# Side-chain substitutions at a nanobody interface with a DUF302 protein

A helical surface that mixes charged and nonpolar side chains poses two problems at once: a binder must cover the nonpolar groups without leaving nearby charges buried and unpaired. The site studied here, on a DUF302 domain-containing protein from Brachymonas, set lysine, arginine and aspartate among methionine, valine, leucine and tyrosine.

Target sequence: MPLPSYALTVELQRPLSAALADVRQALEAEGLQILHVVELQEGLMPQAPAQQLLALWAPPLADAMQAEPQLGALLPLGAYVVAVAPNHTHVALQDPMLLAAQTRNREVHKACKTLYVSLRRVVDRLMLGPPITF

Starting nanobody: QVQLQESGGGLVQPGGSLRLSCAASGSILSSYRVGWYRQDPGKGRELVALISSEGNTRYAGSVKGRFTISRDNAKNTVYLEMSSLKPEDTAVYYCNALRISSSLDLEDFWGQGTQVTVSS

Predicted starting complex, target first:
């Protein structure tokens, strides 16, 4: 049983810049977009590690917002990518099922379930890494 | 409701082989994405092999060429054949079945795990 969490997480044995490239590629392969990248400057987080905050979007979220406009206050979905060590990057993707827990709206639940499966596939891609070819 | 039962773990010597089974009841595994994961004490869970609902397979680099995932639809079972086992393959192995059903229910099922120990 995976641990309960507000985030789906993965550890990548590579530096932040390479990890970000891998994350972007995996997200795009599963139909998600990075709408915006926020870099936390030193003044906002003293002694901050190398990191980026990502705003994520996917088509099911449009259906959810149309069905429940106030859901927009909880969007876009967040992701956090941070260097833990020079060749170790932590990735956290917001779990959309926590959004589903905030409402009884069936269209929101449907969208969140679809998105959850997409994000699980993103995590699978990141965990398996590139194939070894000769 | 799908129930997953792993079996086939055990103690083997380096270079040995094991075949893990993930048998399902309650629904047909052929429509699920099924993954084999392993977990060392104190570490995160690692996906080692994946078979998609379409039958495509993928492997972690650390096991490619040594492990094979397969599906037997008649027995409603997914296998992980492990050969050339190394001490670093020692872990609890879990199977996971994931799908959105035709009624749009999220189905995310895990087995109880089976221990694999590779030591001389």
């Amino acid at each position: 049983m995976p641990l309960p969490s507000y985030a789906l997480t993965v550890e990548l044995q590579r530096p932040l810049s390479a990890a970000l490239a891998d994350v972007r590629q995996a997200l795009e392969a599963e139909g998600l977009q990075i709408l915006h990248v926020v870099e936390l400057q030193e003044g906002l987080m003293p002694q901050a590690p190398a990191q980026q905050l990502l705003a994520l979007w996917a088509p099911p979220l449009a259906d959810a917002m149309q069905a429940e406009p106030q859901l927009g206050a909880l969007l876009p979905l967040g992701a956090y990518v941070v260097a833990v060590a020079p060749n170790h990057t932590h990735v956290a993707l917001q779990d959309p099922m926590l959004l589903a827990a905030q409402t009884r709206n069936r269209e929101v639940h449907k969208a969140c379930k679809t998105l959850y499966v997409s994000l699980r596939r993103v995590v699978d891609r990141l965990m398996l890494g590139p194939p070894i070819t000769f | 409701q799908v129930q997953l039962q792993e079996s086939g773990g055990g103690l083997v010597q380096p270079g040995g082989s094991l075949r893990l089974s993930c048998a399902a009841s309650g629904s047909i595994l052929s429509s699920y994405r099924v993954g084999w994961y392993r977990q060392d004490p104190g570490k995160g869970r690692e996906l080692v092999a994946l078979i998609s609902s379409e039958g495509n397979t993928r492997y972690a680099g650390s096991v490619k060429g040594r492990f094979t995932i397969s599906r037997d639809n008649a027995k409603n079972t997914v296998y992980l054949e492990m050969s050339s086992l190394k001490p670093e393959d020692t872990a609890v192995y879990y199977c996971n079945a994931l799908r959105i059903s035709s009624s749009l229910d999220l189905e995310d099922f895990w087995g109880q795990g089976t221990q694999v120990t590779v030591s001389s």

Nothing was measured in a laboratory: the structures were predicted, and each effect was judged by the model's score for the interface. Residues are numbered sequentially along each chain, not by an antibody scheme. Each mutant was compared with the parent sequence, meaning the best design at that point.

In the starting model, the binder's CDR3 loop lay along the target from Lys110 to Arg120. CDR1, CDR2 and framework Leu47 met the adjoining stretch, around target Asp124, Met127 and Leu128.

## Loop contacts along the helical face

With L104N, computed binding went up sharply. Leu104 in CDR3 had rested against target Lys110 and made a backbone hydrogen bond to target Lys113. Asparagine kept the hydrogen bond but gave up the packing. A small polar side chain may be easy to accommodate beside two lysines, but the contacts did not explain so large a gain. This mutant became the parent sequence.

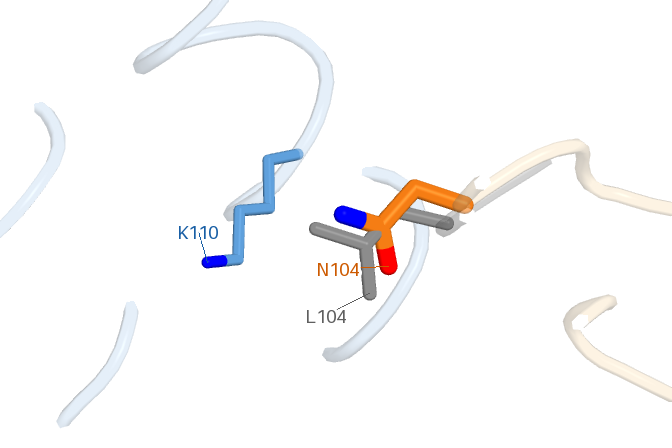
L104N is shown with the old side chain in gray, the new one in orange and target Lys110 in blue. Here and below, any dashes link polar atoms that lie close in one sampled model; the text goes by what most predictions agree on, which may be fewer bonds.

The R33H mutant was far inferior by the score. Arg33 in CDR1 had formed a salt bridge with target Asp124, despite lying near the positive charge of target Arg120. Histidine, shorter and mostly neutral, made only a hydrogen bond to Asp124. The ion pair was apparently worth more than any relief from repulsion.

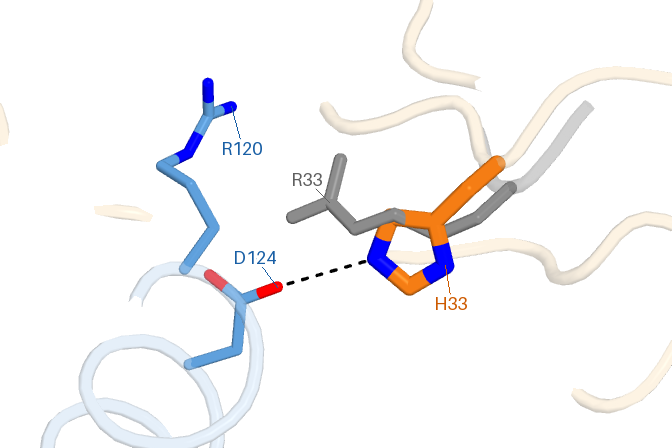
R33H is shown with target Arg120 and Asp124.

Combining R58Q with L106D sent computed binding steeply down. In the parent sequence, CDR2 Arg58 lay against target Leu128 and near target Arg125, while CDR3 Leu106 sat among target Met97, Lys113 and Tyr116. The mutant could not be placed reliably, so its contacts were unknown. A carboxylate would probably be costly in the largely nonpolar surroundings of position 106, but the two effects were not separated.

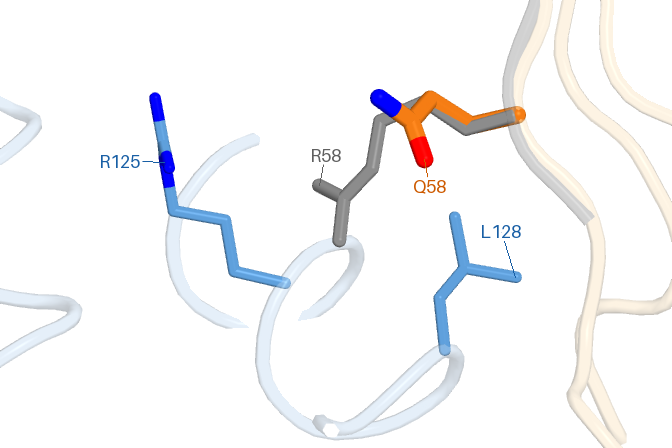
R58Q is shown near target Arg125 and Leu128, with the mutant laid onto the earlier pose.

L106I alone also lowered computed binding greatly. Leucine's contacts with target Met97, Lys113 and Tyr116 gave way to an uncertain binding geometry. Isoleucine has the same size and similar hydrophobicity but branches closer to the backbone, which suggested that shape mattered here.

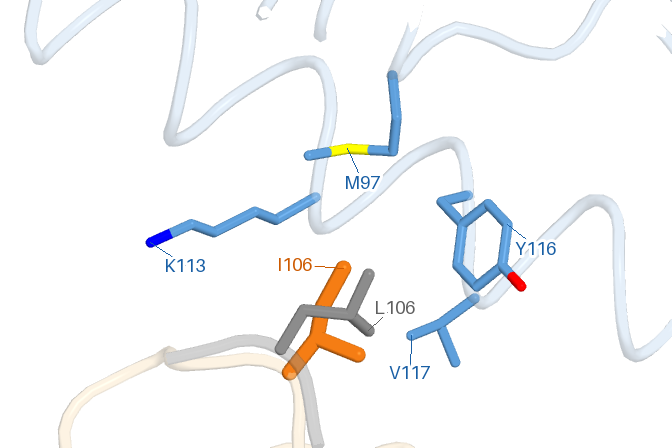
L106I is shown among target Met97, Lys113, Tyr116 and Val117.

The double mutant carrying R58T and N104S scored far below the parent sequence. Threonine preserved arginine's contact with target Leu128. Serine only grazed target Lys113, without the backbone hydrogen bond seen with asparagine, and binder Ile100 lost its packing against the same lysine. Binder Asp108 gained packing against target Tyr116. A looser hold on Lys113 was a plausible cause, though neither substitution was tested alone.

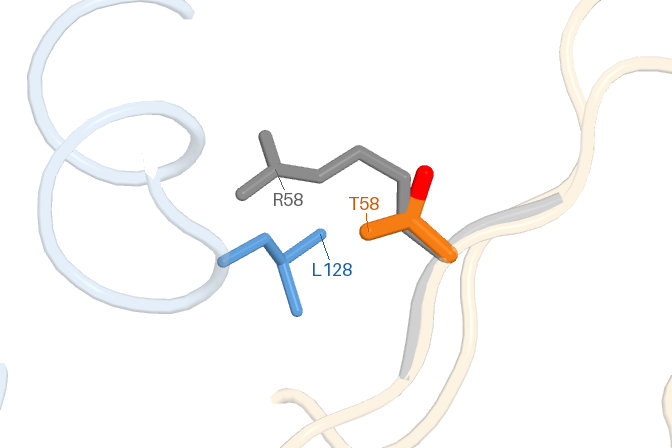
R58T is shown beside target Leu128, with the old binder laid onto the new pose.

## Around target Arg120 and Asp124

Computed binding went down with R33Y. Tyrosine leaned against target Arg121, but the salt bridge to target Asp124 was gone. As with histidine, a different contact seemed unable to make up for the missing positive charge.

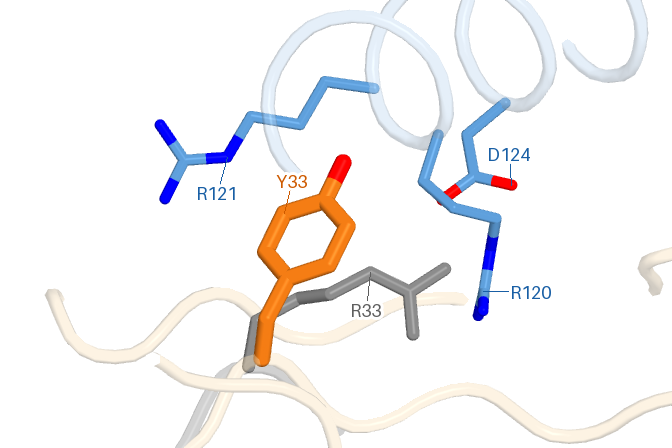
R33Y is shown with target Arg120, Arg121 and Asp124.

R33H together with Y59W was markedly inferior by the score. Binder Arg33 had paired with target Asp124, whereas CDR2 Tyr59 had only brushed target Leu128. The prediction settled on no dependable arrangement for the mutant. Since R33H alone had caused a large drop, the result showed only that tryptophan did not rescue it.

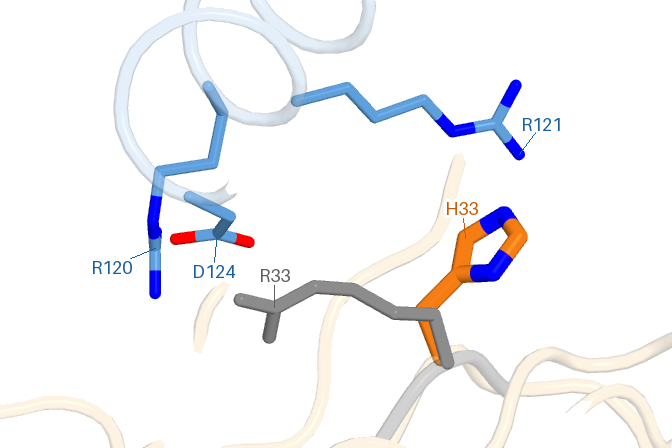
R33H from the double mutant is shown with target Arg120, Arg121 and Asp124.

Pairing R58S with D108N produced a large fall in computed binding. Serine still contacted target Leu128, as arginine had. Asp108 in CDR3 had made a hydrogen bond to target Tyr116 and a salt bridge with target Arg120; asparagine hydrogen-bonded to both but carried no charge. Loss of the ion pair was the likelier explanation, although a contribution from R58S could not be excluded.

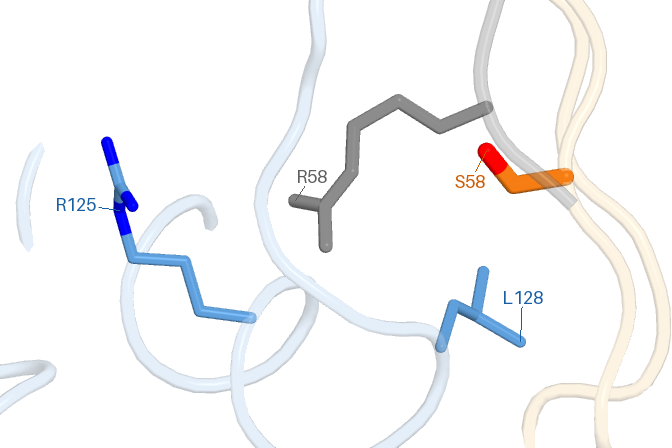
R58S is shown with target Arg125 and Leu128.

## CDR3 against target Lys113 and Val117

I100V lowered computed binding. Binder Ile100 had reached both Lys113 and Val117 on the target, whereas valine, one carbon smaller, made only marginal contact with Val117. The hydrocarbon stem of a lysine can serve as a packing surface, and valine appeared too short to use it.

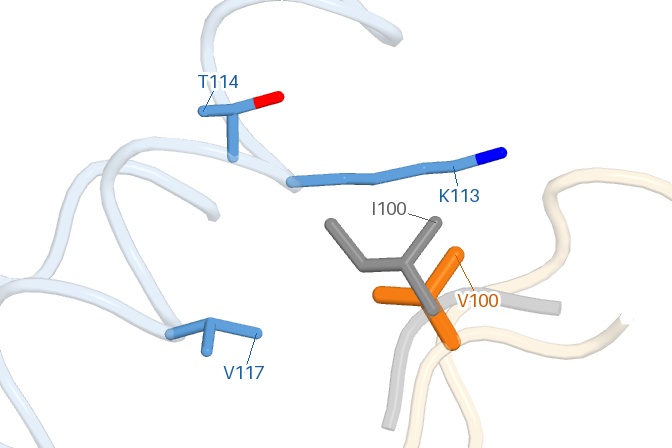
I100V is shown with target Lys113, Thr114 and Val117.

The L106N mutant was far inferior by the score. Asparagine left leucine's site among target Met97, Lys113 and Tyr116 and scarcely reached target Val117. The nanobody shifted: its Ile100 traded target Lys113 for Arg121, its Asn104 lost the backbone hydrogen bond, and its Arg58 moved away from target Arg125. These changes suggested that Leu106 had anchored the loop in a way that a polar amide could not.

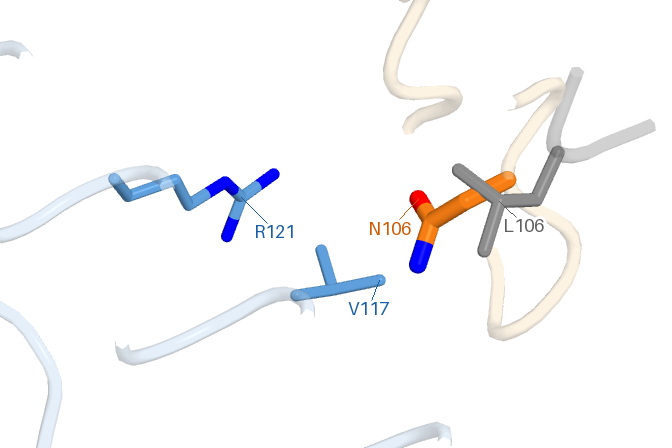
L106N is shown with target Val117 and Arg121, with the old binder laid onto the new pose.

With I100S, computed binding dropped steeply. Serine retained only a glancing contact with target Val117 and none with target Lys113, and binder Leu106 lost its contact with target Met97. The penalty exceeded that for valine, consistent with a need for nonpolar bulk at position 100 that also supported neighboring packing.

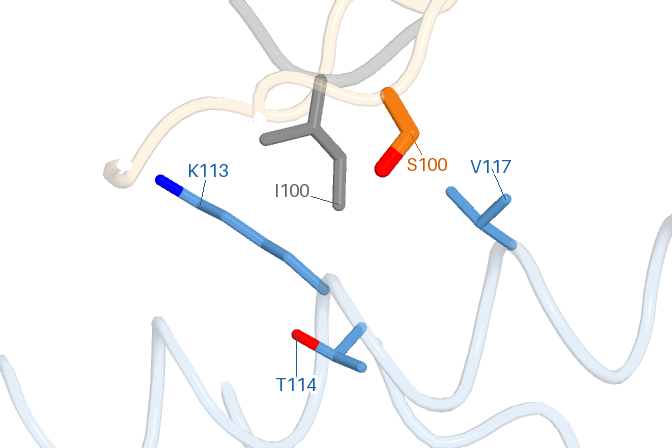
I100S is shown with target Lys113, Thr114 and Val117.

L106F scored much lower than the parent sequence. The ring kept leucine's target partners, Met97, Lys113 and Tyr116, and added Val117, but the nanobody moved. Binder Asp108 gained packing against target Tyr116, while binder Leu47, Arg58 and Ile100 drew away from target Asp124, Arg125 and Lys113, respectively. The larger side chain apparently fitted only at the expense of contacts elsewhere.

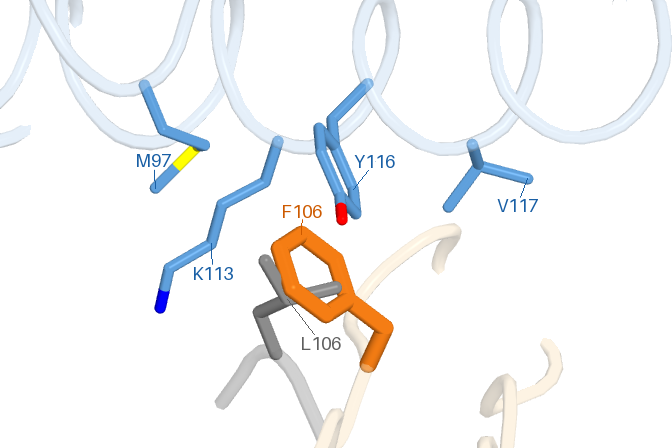
L106F is shown among target Met97, Lys113, Tyr116 and Val117.

## From target Lys110 to Leu128

N104F combined with E107F raised computed binding. Binder Phe104 kept the backbone hydrogen bond to target Lys113 and, unlike asparagine, packed against target Lys110. Position 107 in CDR3 made no persistent target contact as either glutamate or phenylalanine. An aromatic ring can sit favorably against lysine, but leucine had also contacted Lys110 and scored far below asparagine, so packing alone was not a sufficient explanation. An indirect effect of E107F remained possible. Both substitutions were carried into the new parent sequence.

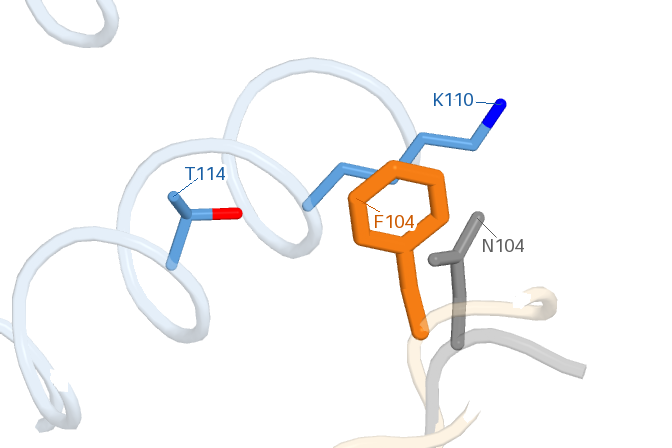
N104F is shown with target Lys110 and Thr114.

L98Y brought computed binding sharply down. Leu98 in CDR3 had lain against target Arg120, which was also engaged by binder Asn96 and Asp108. Tyrosine may have crowded this cluster, but the mutant's placement was too uncertain to show it.

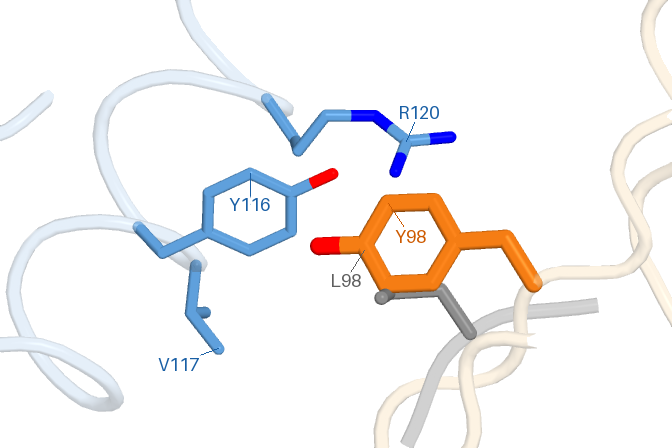
L98Y is shown with target Tyr116, Val117 and Arg120.

The F104Q mutant was inferior by the score. Glutamine still lay against target Lys110, but a hydrogen bond to target Thr114 replaced the backbone bond to target Lys113. Framework Trp110 of the binder also lost contact with target Met1. The comparison favored phenylalanine over glutamine, perhaps because it preserved the backbone bond.

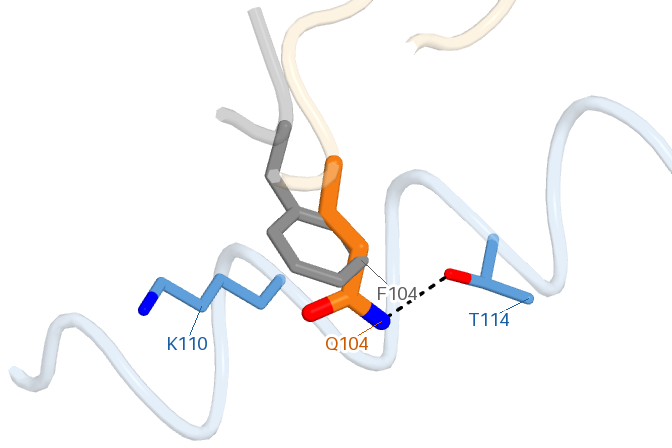
F104Q is shown with target Lys110 and Thr114.

Computed binding fell with L50D. Leu50 in CDR2 had packed against target Asp124 and Leu128. Aspartate gave up those contacts and put a negative charge beside Asp124, so both lost packing and repulsion probably contributed. The contact between binder Trp110 and target Met1 again disappeared.

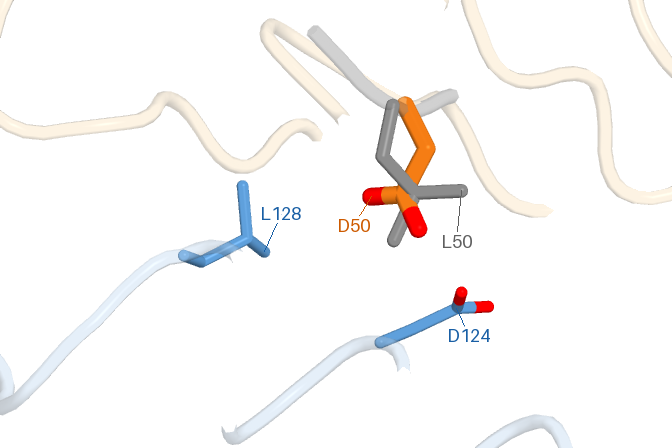
L50D is shown with target Asp124 and Leu128.

The mutant carrying R58S and I100L was superior by the score. Binder Ser58 kept little of arginine's contact with target Leu128, while binder Leu100 met target Lys113 and Val117 as isoleucine had. Binder Trp110 lost target Met1 here too, suggesting that this contact was dispensable. Leucine may have fitted better, or removing a positive charge from the vicinity of target Arg125 may have helped, but the contacts did not resolve the gain. Both substitutions were retained.

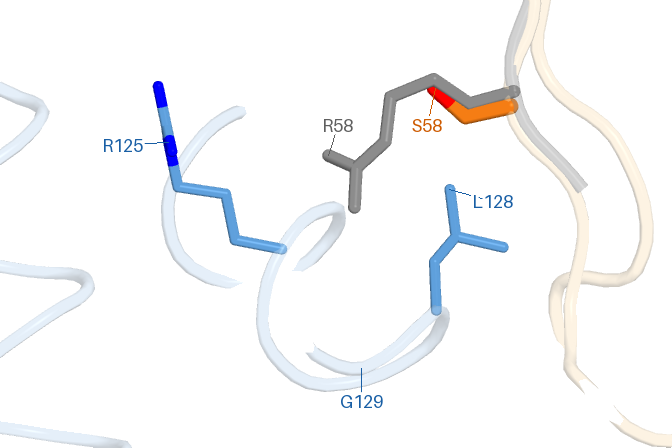
R58S is shown with target Arg125, Leu128 and Gly129.

## The interface as a whole

The best design differed from the start by R58S, I100L, L104F and E107F. It was far superior to the starting nanobody by the score, and its interface was predicted with confidence.

Final nanobody: QVQLQESGGGLVQPGGSLRLSCAASGSILSSYRVGWYRQDPGKGRELVALISSEGNTSYAGSVKGRFTISRDNAKNTVYLEMSSLKPEDTAVYYCNALRLSSSFDLFDFWGQGTQVTVSS

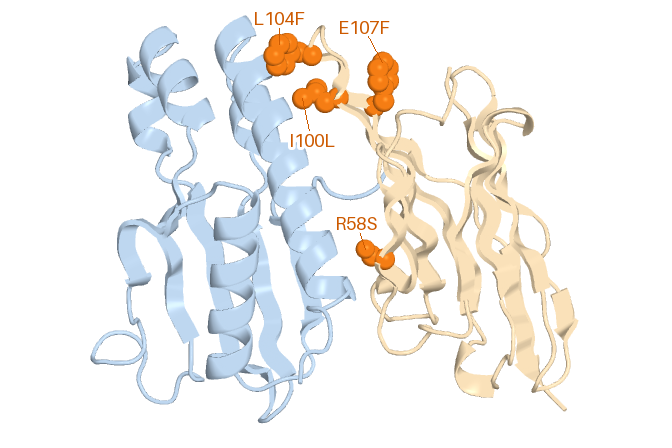
The final complex is shown with the target in pale blue, the binder in pale orange and the side chains that differ from the start as orange spheres.

The predictions favored a binder with closely fitted aliphatic side chains and complementary charges. Leucine was preferred at binder position 106, against target Met97, Lys113 and Tyr116, and leucine or isoleucine at position 100, across target Lys113 and Val117. Binder Arg33 paired with target Asp124, and binder Asp108 with target Arg120, flanked by binder Asn96 and Leu98. Binder Leu47, which was not varied, and Leu50 covered the region around target Leu128. At position 104, the favored designs carried asparagine or phenylalanine and kept the backbone hydrogen bond to target Lys113, while position 58 did not require arginine.

The predictions disfavored replacing Arg33, shrinking position 100, putting tyrosine at 98, or placing an acid at 50 beside target Asp124. Neutralizing Asp108 also appeared unfavorable, though it was tested only in a pair. At position 106, polar, aromatic and differently branched replacements all greatly reduced computed binding.